Tuning a minibinder against a Legionellaceae two-component response regulator

The target, a two-component response regulator from Legionellaceae, or possibly one domain of it: MMDLAADKVDILYLEDDEVDIQSVERVFHKISSLIKIEIAKSGNQALDMLYGRNKENKIHPKLILLDINIPKMNGIEFLKELRDDSSFTDIEVFVLTAAYTSKDKLAFESLNIRGHLIKPLDYGEAIKLFWILQSM

The starting minibinder, 73 residues long: SNLEEQLRKLLEVMEMLTSPKARMMRRIAARGGGGEPTERERRMFEIMSSLMSIAKEEYEEVREEAERRRRRQ

The site centres on a target helix running from Tyr123 to Ser135. Near its beginning lie the acidic Asp122 and Glu125, along with Gly124 and the basic Lys128, while Ile127, Phe130 and Trp131 form a hydrophobic face. Lys30 and Ile31 border the site from a neighbouring helix. The binder lays two helices across this surface. All structures and binding outcomes here come from computation, not measurement.

Each mutant is built on the running best, initially the starting design, and compared with it.

Q: If you try A55I in the binder, what outcome for binding do you anticipate?

A: A large predicted decline. Ala55, on the binder's second helix, only grazes target Ile127, and with isoleucine the binder cannot be placed reliably. There may be too little room for a branched side chain.

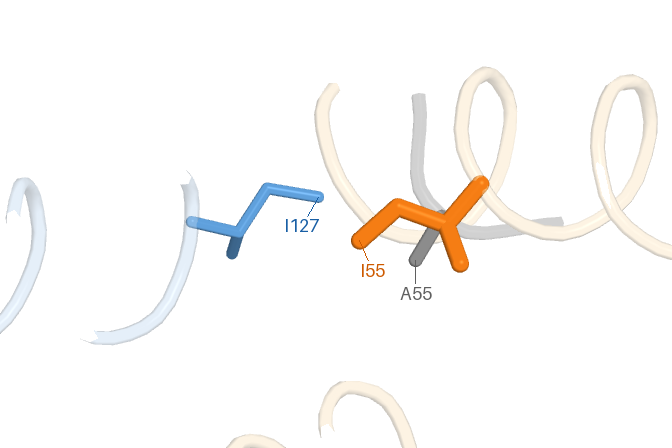
A55I is overlaid on the earlier pose near target Ile127, with the old side chain gray, the new one orange and the target blue. These views use one predicted model apiece and draw its polar contacts as dashes; the description keeps to bonds found in a majority of the models.

Q: Does I54F reduce the binder's predicted affinity for the target?

A: No, it raises it. On the second helix, Ile54 contacts only target Ile31, whereas phenylalanine also reaches Lys30, Tyr123 and Ile127. The larger ring probably helps by bridging the two target helices. I54F is carried forward.

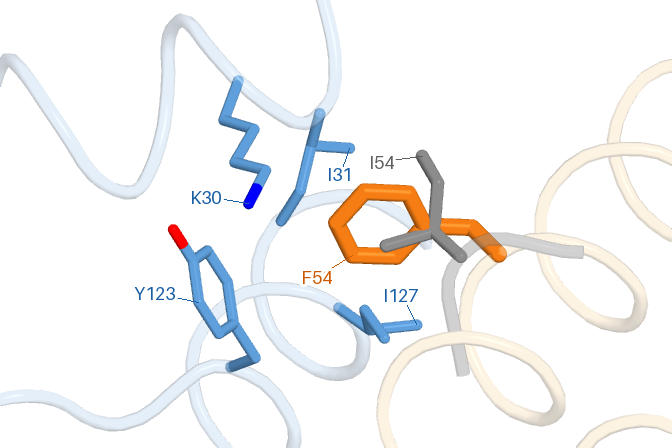
I54F is shown with target Lys30, Ile31, Tyr123 and Ile127.

Q: Is V13D predicted to be a gain-of-affinity mutation?

A: No, modelled affinity falls sharply. Val13, on the binder's first helix, rests against target Gly124 and Ile127, and the aspartate mutant has no dependable bound structure. Burying a carboxylate against this nonpolar patch is likely to be costly.

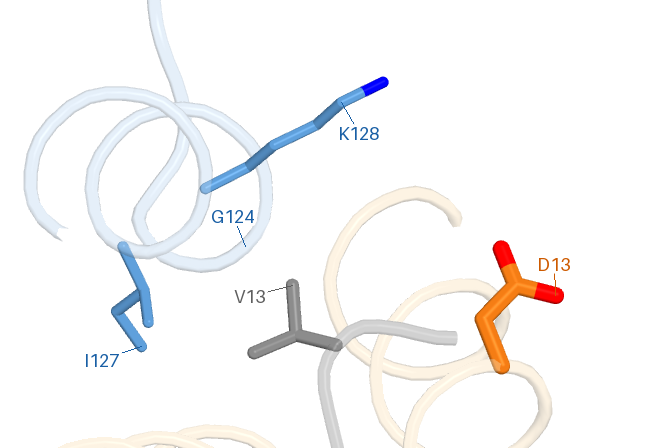
V13D is overlaid on the earlier pose beside target Gly124, Ile127 and Lys128.

Q: What do you expect A55K to do to binding?

A: A steep decline is predicted. Alanine's light touch on target Ile127 gives way to an uncertain binding arrangement. Since isoleucine and lysine both fare badly, size is the likely shared problem.

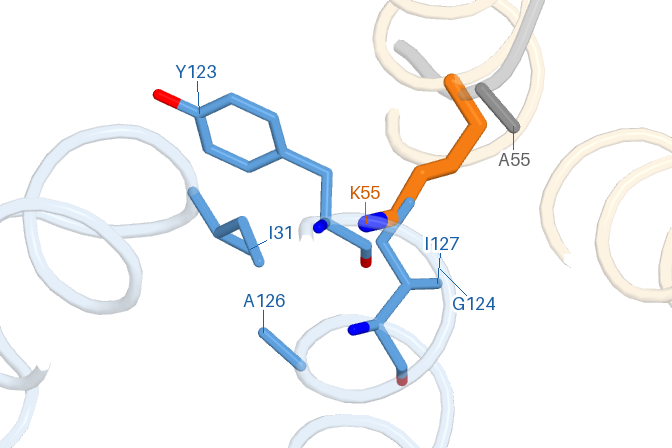
A55K is overlaid on the earlier pose near target Ile31, Tyr123 and Ile127.

Q: Does I47V lower the computed affinity?

A: No, it leaves it about as is. Either side chain at this second-helix position lies against target Trp131 and Gln134, so isoleucine's extra carbon seems to add little. The running best keeps Ile47.

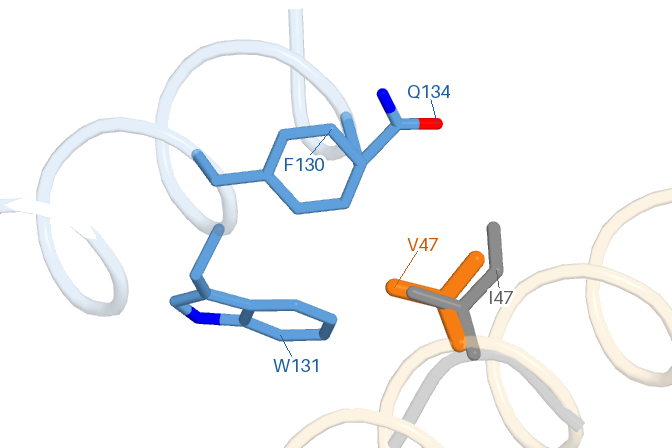
I47V is shown with target Phe130, Trp131 and Gln134.

Q: Is K9E expected to gain affinity?

A: No, predicted affinity drops greatly. Lys9, on the first helix, forms a salt bridge with target Glu125, while the mutant yields no trustworthy pose. Reversing the charge probably turns attraction into repulsion at this acidic end of the site.

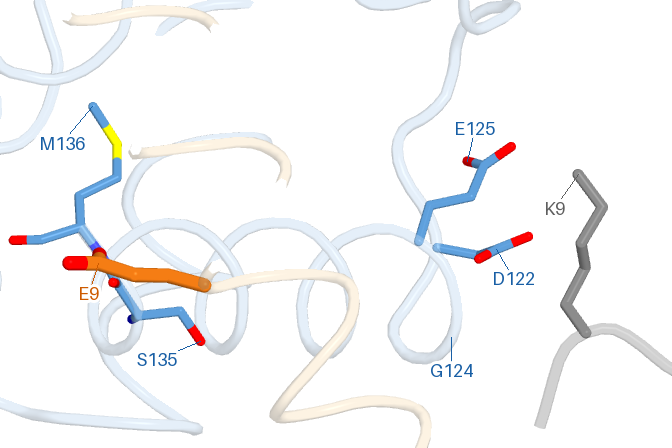
K9E is overlaid on the earlier pose near target Asp122, Gly124 and Glu125.

Q: If you try P20F, what happens to binding?

A: Essentially no change is predicted. Phenylalanine, like proline, meets target Trp131 from the first helix. Elsewhere, binder Arg40 gains a hydrogen bond to the backbone of target Ser135 and binder Met44 touches that serine, while binder Val13 loses target Gly124. These shifts may offset one another, and the mutation is not kept.

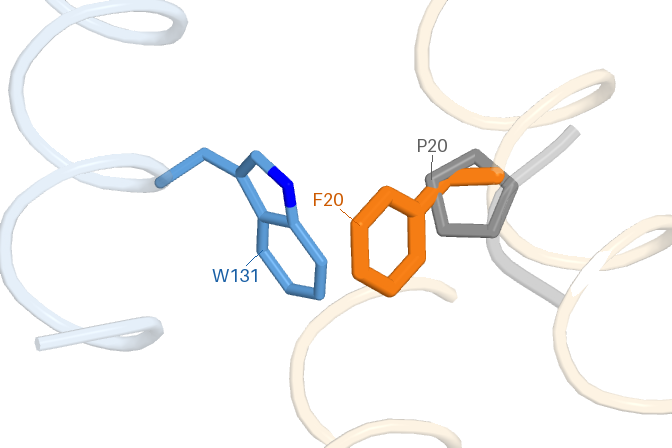
P20F is shown with target Trp131.

Q: Does L51R reduce the modelled affinity?

A: Yes, severely. Leu51, on the second helix, nestles among target Ile127, Phe130 and Trp131. With arginine, no clear binding mode emerges, presumably because a long, charged side chain suits this hydrophobic centre poorly.

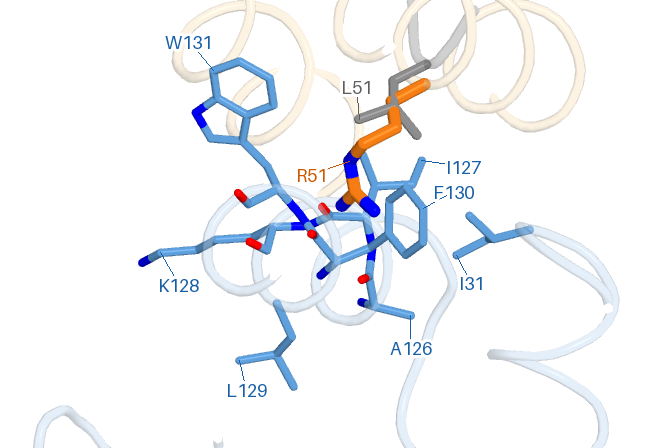
L51R is overlaid on the earlier pose among target Ile31, Ile127, Phe130 and Trp131.

Q: Is M16L a gain-of-affinity mutation in the predictions?

A: No, it brings a large predicted loss. Met16, on the first helix, lies against target Lys128 and Trp131, but leucine merely brushes Lys128. Binder Val13 also loses target Gly124. Although both side chains are hydrophobic, methionine's unbranched, flexible chain apparently reaches a surface that leucine cannot.

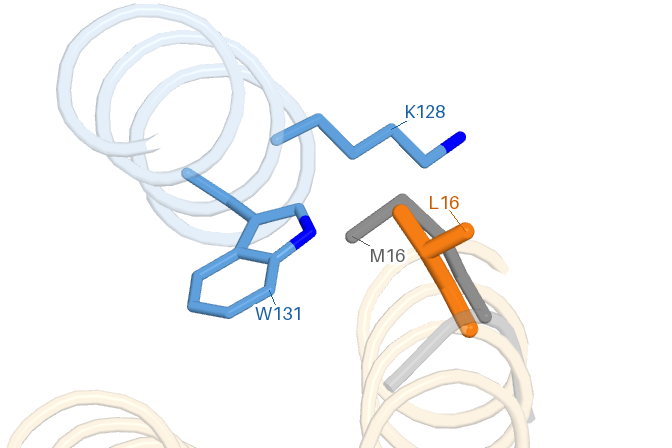
M16L is shown with target Lys128 and Trp131.

Q: What outcome for binding do you anticipate from K9S?

A: A predicted improvement. Serine gives up lysine's salt bridge to target Glu125, but hydrogen-bonds to Asp122 and sits against Gly124 and Glu125. Binder Glu12 now packs against target Lys128, though it also nears the like-charged Glu125. Binder Leu10 loses target Tyr123, and binder Glu58 loses a salt bridge to target Lys30. The close fit of a small hydrogen-bond donor seems to outweigh these costs. K9S joins the running best.

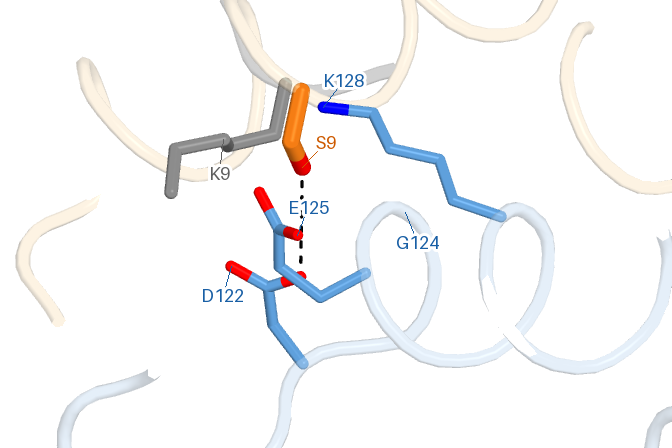
K9S is shown with target Asp122, Gly124, Glu125 and Lys128.

Q: Does S9D weaken predicted binding?

A: Yes, by a wide margin. Ser9 hydrogen-bonds to target Asp122, whereas the aspartate mutant cannot be positioned with confidence. As with glutamate, a negative charge beside target Asp122 and Glu125 is the probable cause.

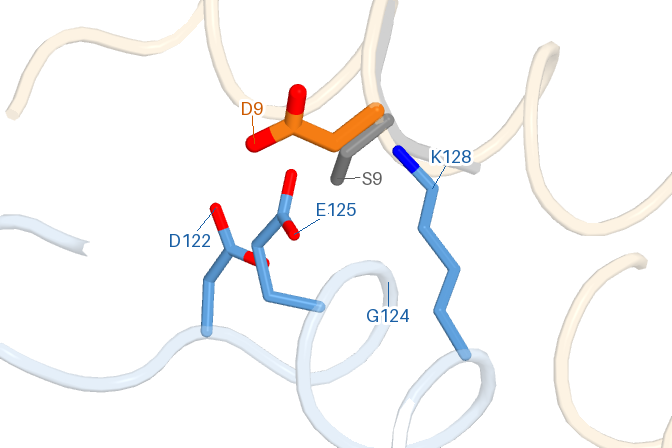
S9D is overlaid on the earlier pose near target Asp122, Gly124 and Glu125.

Q: Is S9Q expected to increase affinity?

A: No, computed affinity is much lower. Glutamine loses serine's hydrogen bond and only skims target Asp122 and Glu125, while binder Leu10 loses target Gly124. Because glutamine is neutral, avoiding negative charge appears insufficient, and serine's short reach probably matters too.

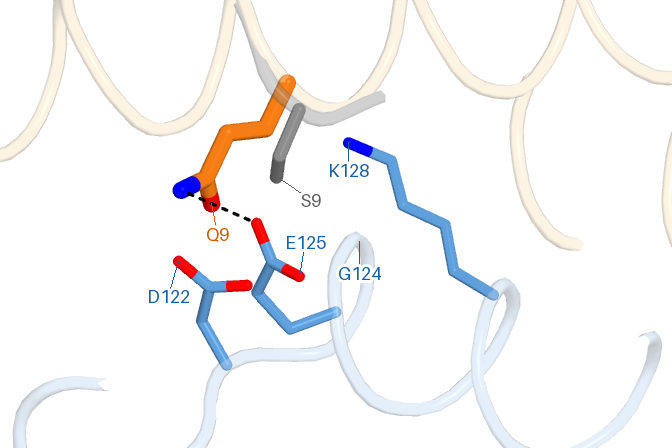
S9Q is shown with target Asp122, Gly124, Glu125 and Lys128.

Q: If you try E12K, how do you expect binding to respond?

A: With a large predicted decline. Glu12, on the first helix, lies near target Glu125 but forms a salt bridge with target Lys128. Lysine holds no lasting contact with the target, and binder Gln6 loses target Asp122. The pairing with Lys128 seems to matter more than any repulsion from Glu125.

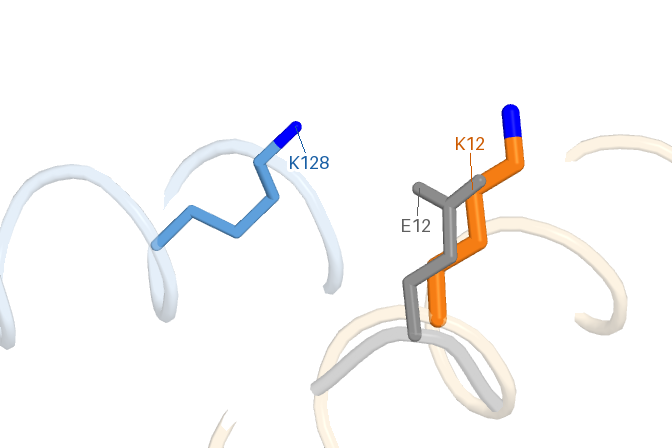
E12K is shown with target Lys128.

Q: Does V13A reduce the binder's predicted affinity?

A: No, it raises it. Valine contacts target Gly124, Ile127 and Lys128. Alanine keeps the first two, and binder Leu10 regains target Tyr123. A small nonpolar residue opposite a glycine may let the helices settle together, without the charge that aspartate brings. V13A is carried forward.

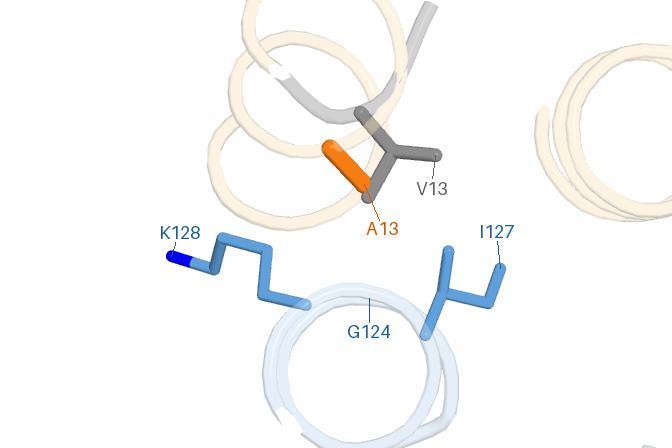
V13A is shown with target Gly124, Ile127 and Lys128.

Q: Is P20A predicted to be a gain-of-affinity mutation?

A: Yes, modelled affinity improves. Both residues touch target Trp131, so the contacts do not explain the gain. Alanine generally suits a helix better than proline does, but phenylalanine brings no gain here, so small size may also count. P20A enters the running best.

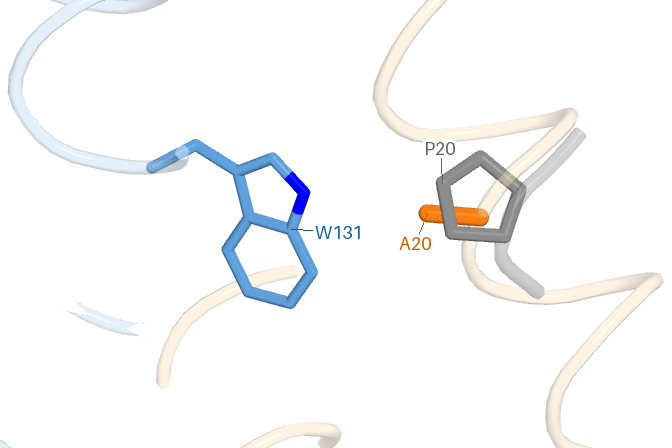
P20A is shown with target Trp131.

Q: What effect on binding do you anticipate from M48I?

A: Essentially none is predicted. Methionine and isoleucine both reach target Trp131 from the second helix, suggesting that this position is less particular about hydrophobic shape than position 16. Met48 stays.

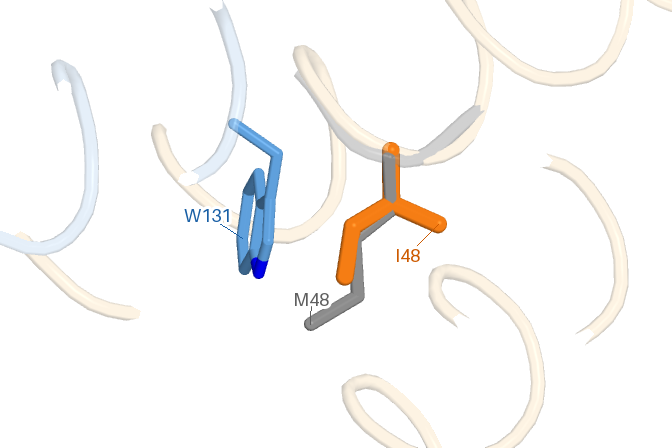
M48I is shown with target Trp131.

Q: Does F54Y lower the modelled affinity?

A: No, it stays about the same. Tyrosine keeps target Ile31 and Tyr123 but trades Lys30 and Ile127 for Met2. Among other shifts, binder Glu58 regains its salt bridge to target Lys30, while binder Ser9 loses a hydrogen bond to the backbone of target Glu125. Either aromatic ring seems to serve, and Phe54 is retained.

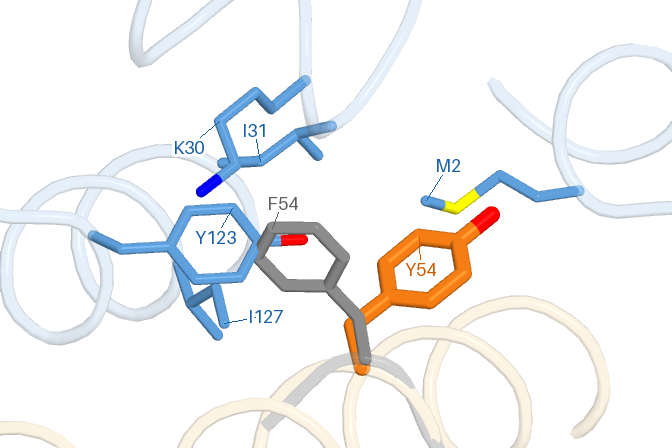
F54Y is shown with target Met2, Lys30, Ile31, Tyr123 and Ile127.

Q: Is L10F expected to gain affinity?

A: No, predicted affinity falls. Leu10, on the first helix, contacts target Tyr123 and Gly124, and phenylalanine adds Ile127. However, binder Ser9 loses its hydrogen bond to the target Glu125 backbone, and binder Ala13 and Glu58 lose target Gly124 and Tyr123, respectively. The ring may win its extra contact by displacing its neighbours. Leu10 stays.

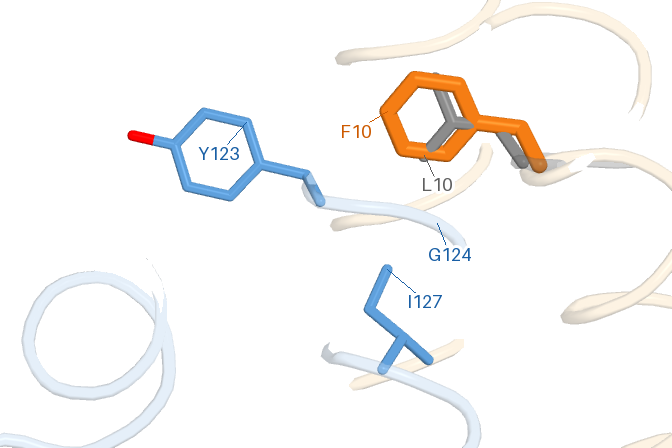
L10F is shown with target Tyr123, Gly124 and Ile127.

The best design overall is K9S+V13A+P20A+I54F, which has a confidently modelled interface and is predicted to bind far better than the starting design.

Its sequence: SNLEEQLRSLLEAMEMLTSAKARMMRRIAARGGGGEPTERERRMFEIMSSLMSFAKEEYEEVREEAERRRRRQ

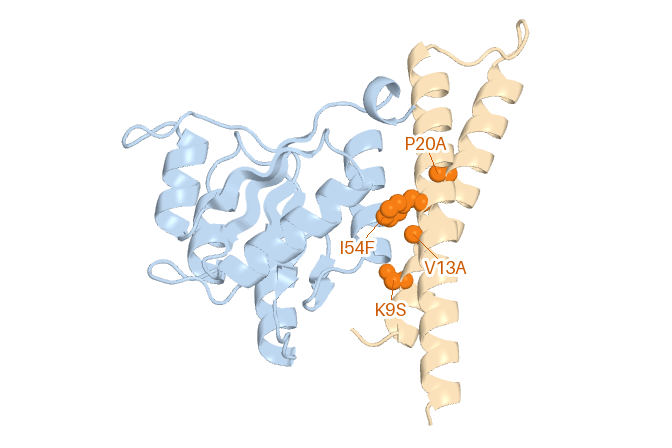
The final complex is shown with the target pale blue, the binder pale orange and the side chains of K9S+V13A+P20A+I54F as orange spheres.

Against this target, the predictions favor a hydrophobic centre over Ile127, Phe130 and Trp131. Binder Leu51 touches all three, and binder Met16, Leu17, Ala20, Met44, Ile47 and Met48 surround the tryptophan. Position 16 prefers methionine to leucine, whereas 47 tolerates valine and 48 isoleucine. At binder position 54, they favor an aromatic ring spanning target Ile31 and Tyr123.

Elsewhere they favor small binder side chains: alanine at 13, 20 and 55, and serine at 9 to hydrogen-bond with the target's acidic patch. Glutamate at 12 supplies a partner for target Lys128. They argue against negative charge at 9 or 13, glutamine at 9, positive charge at 12 or 51, and added bulk at 10 or 55.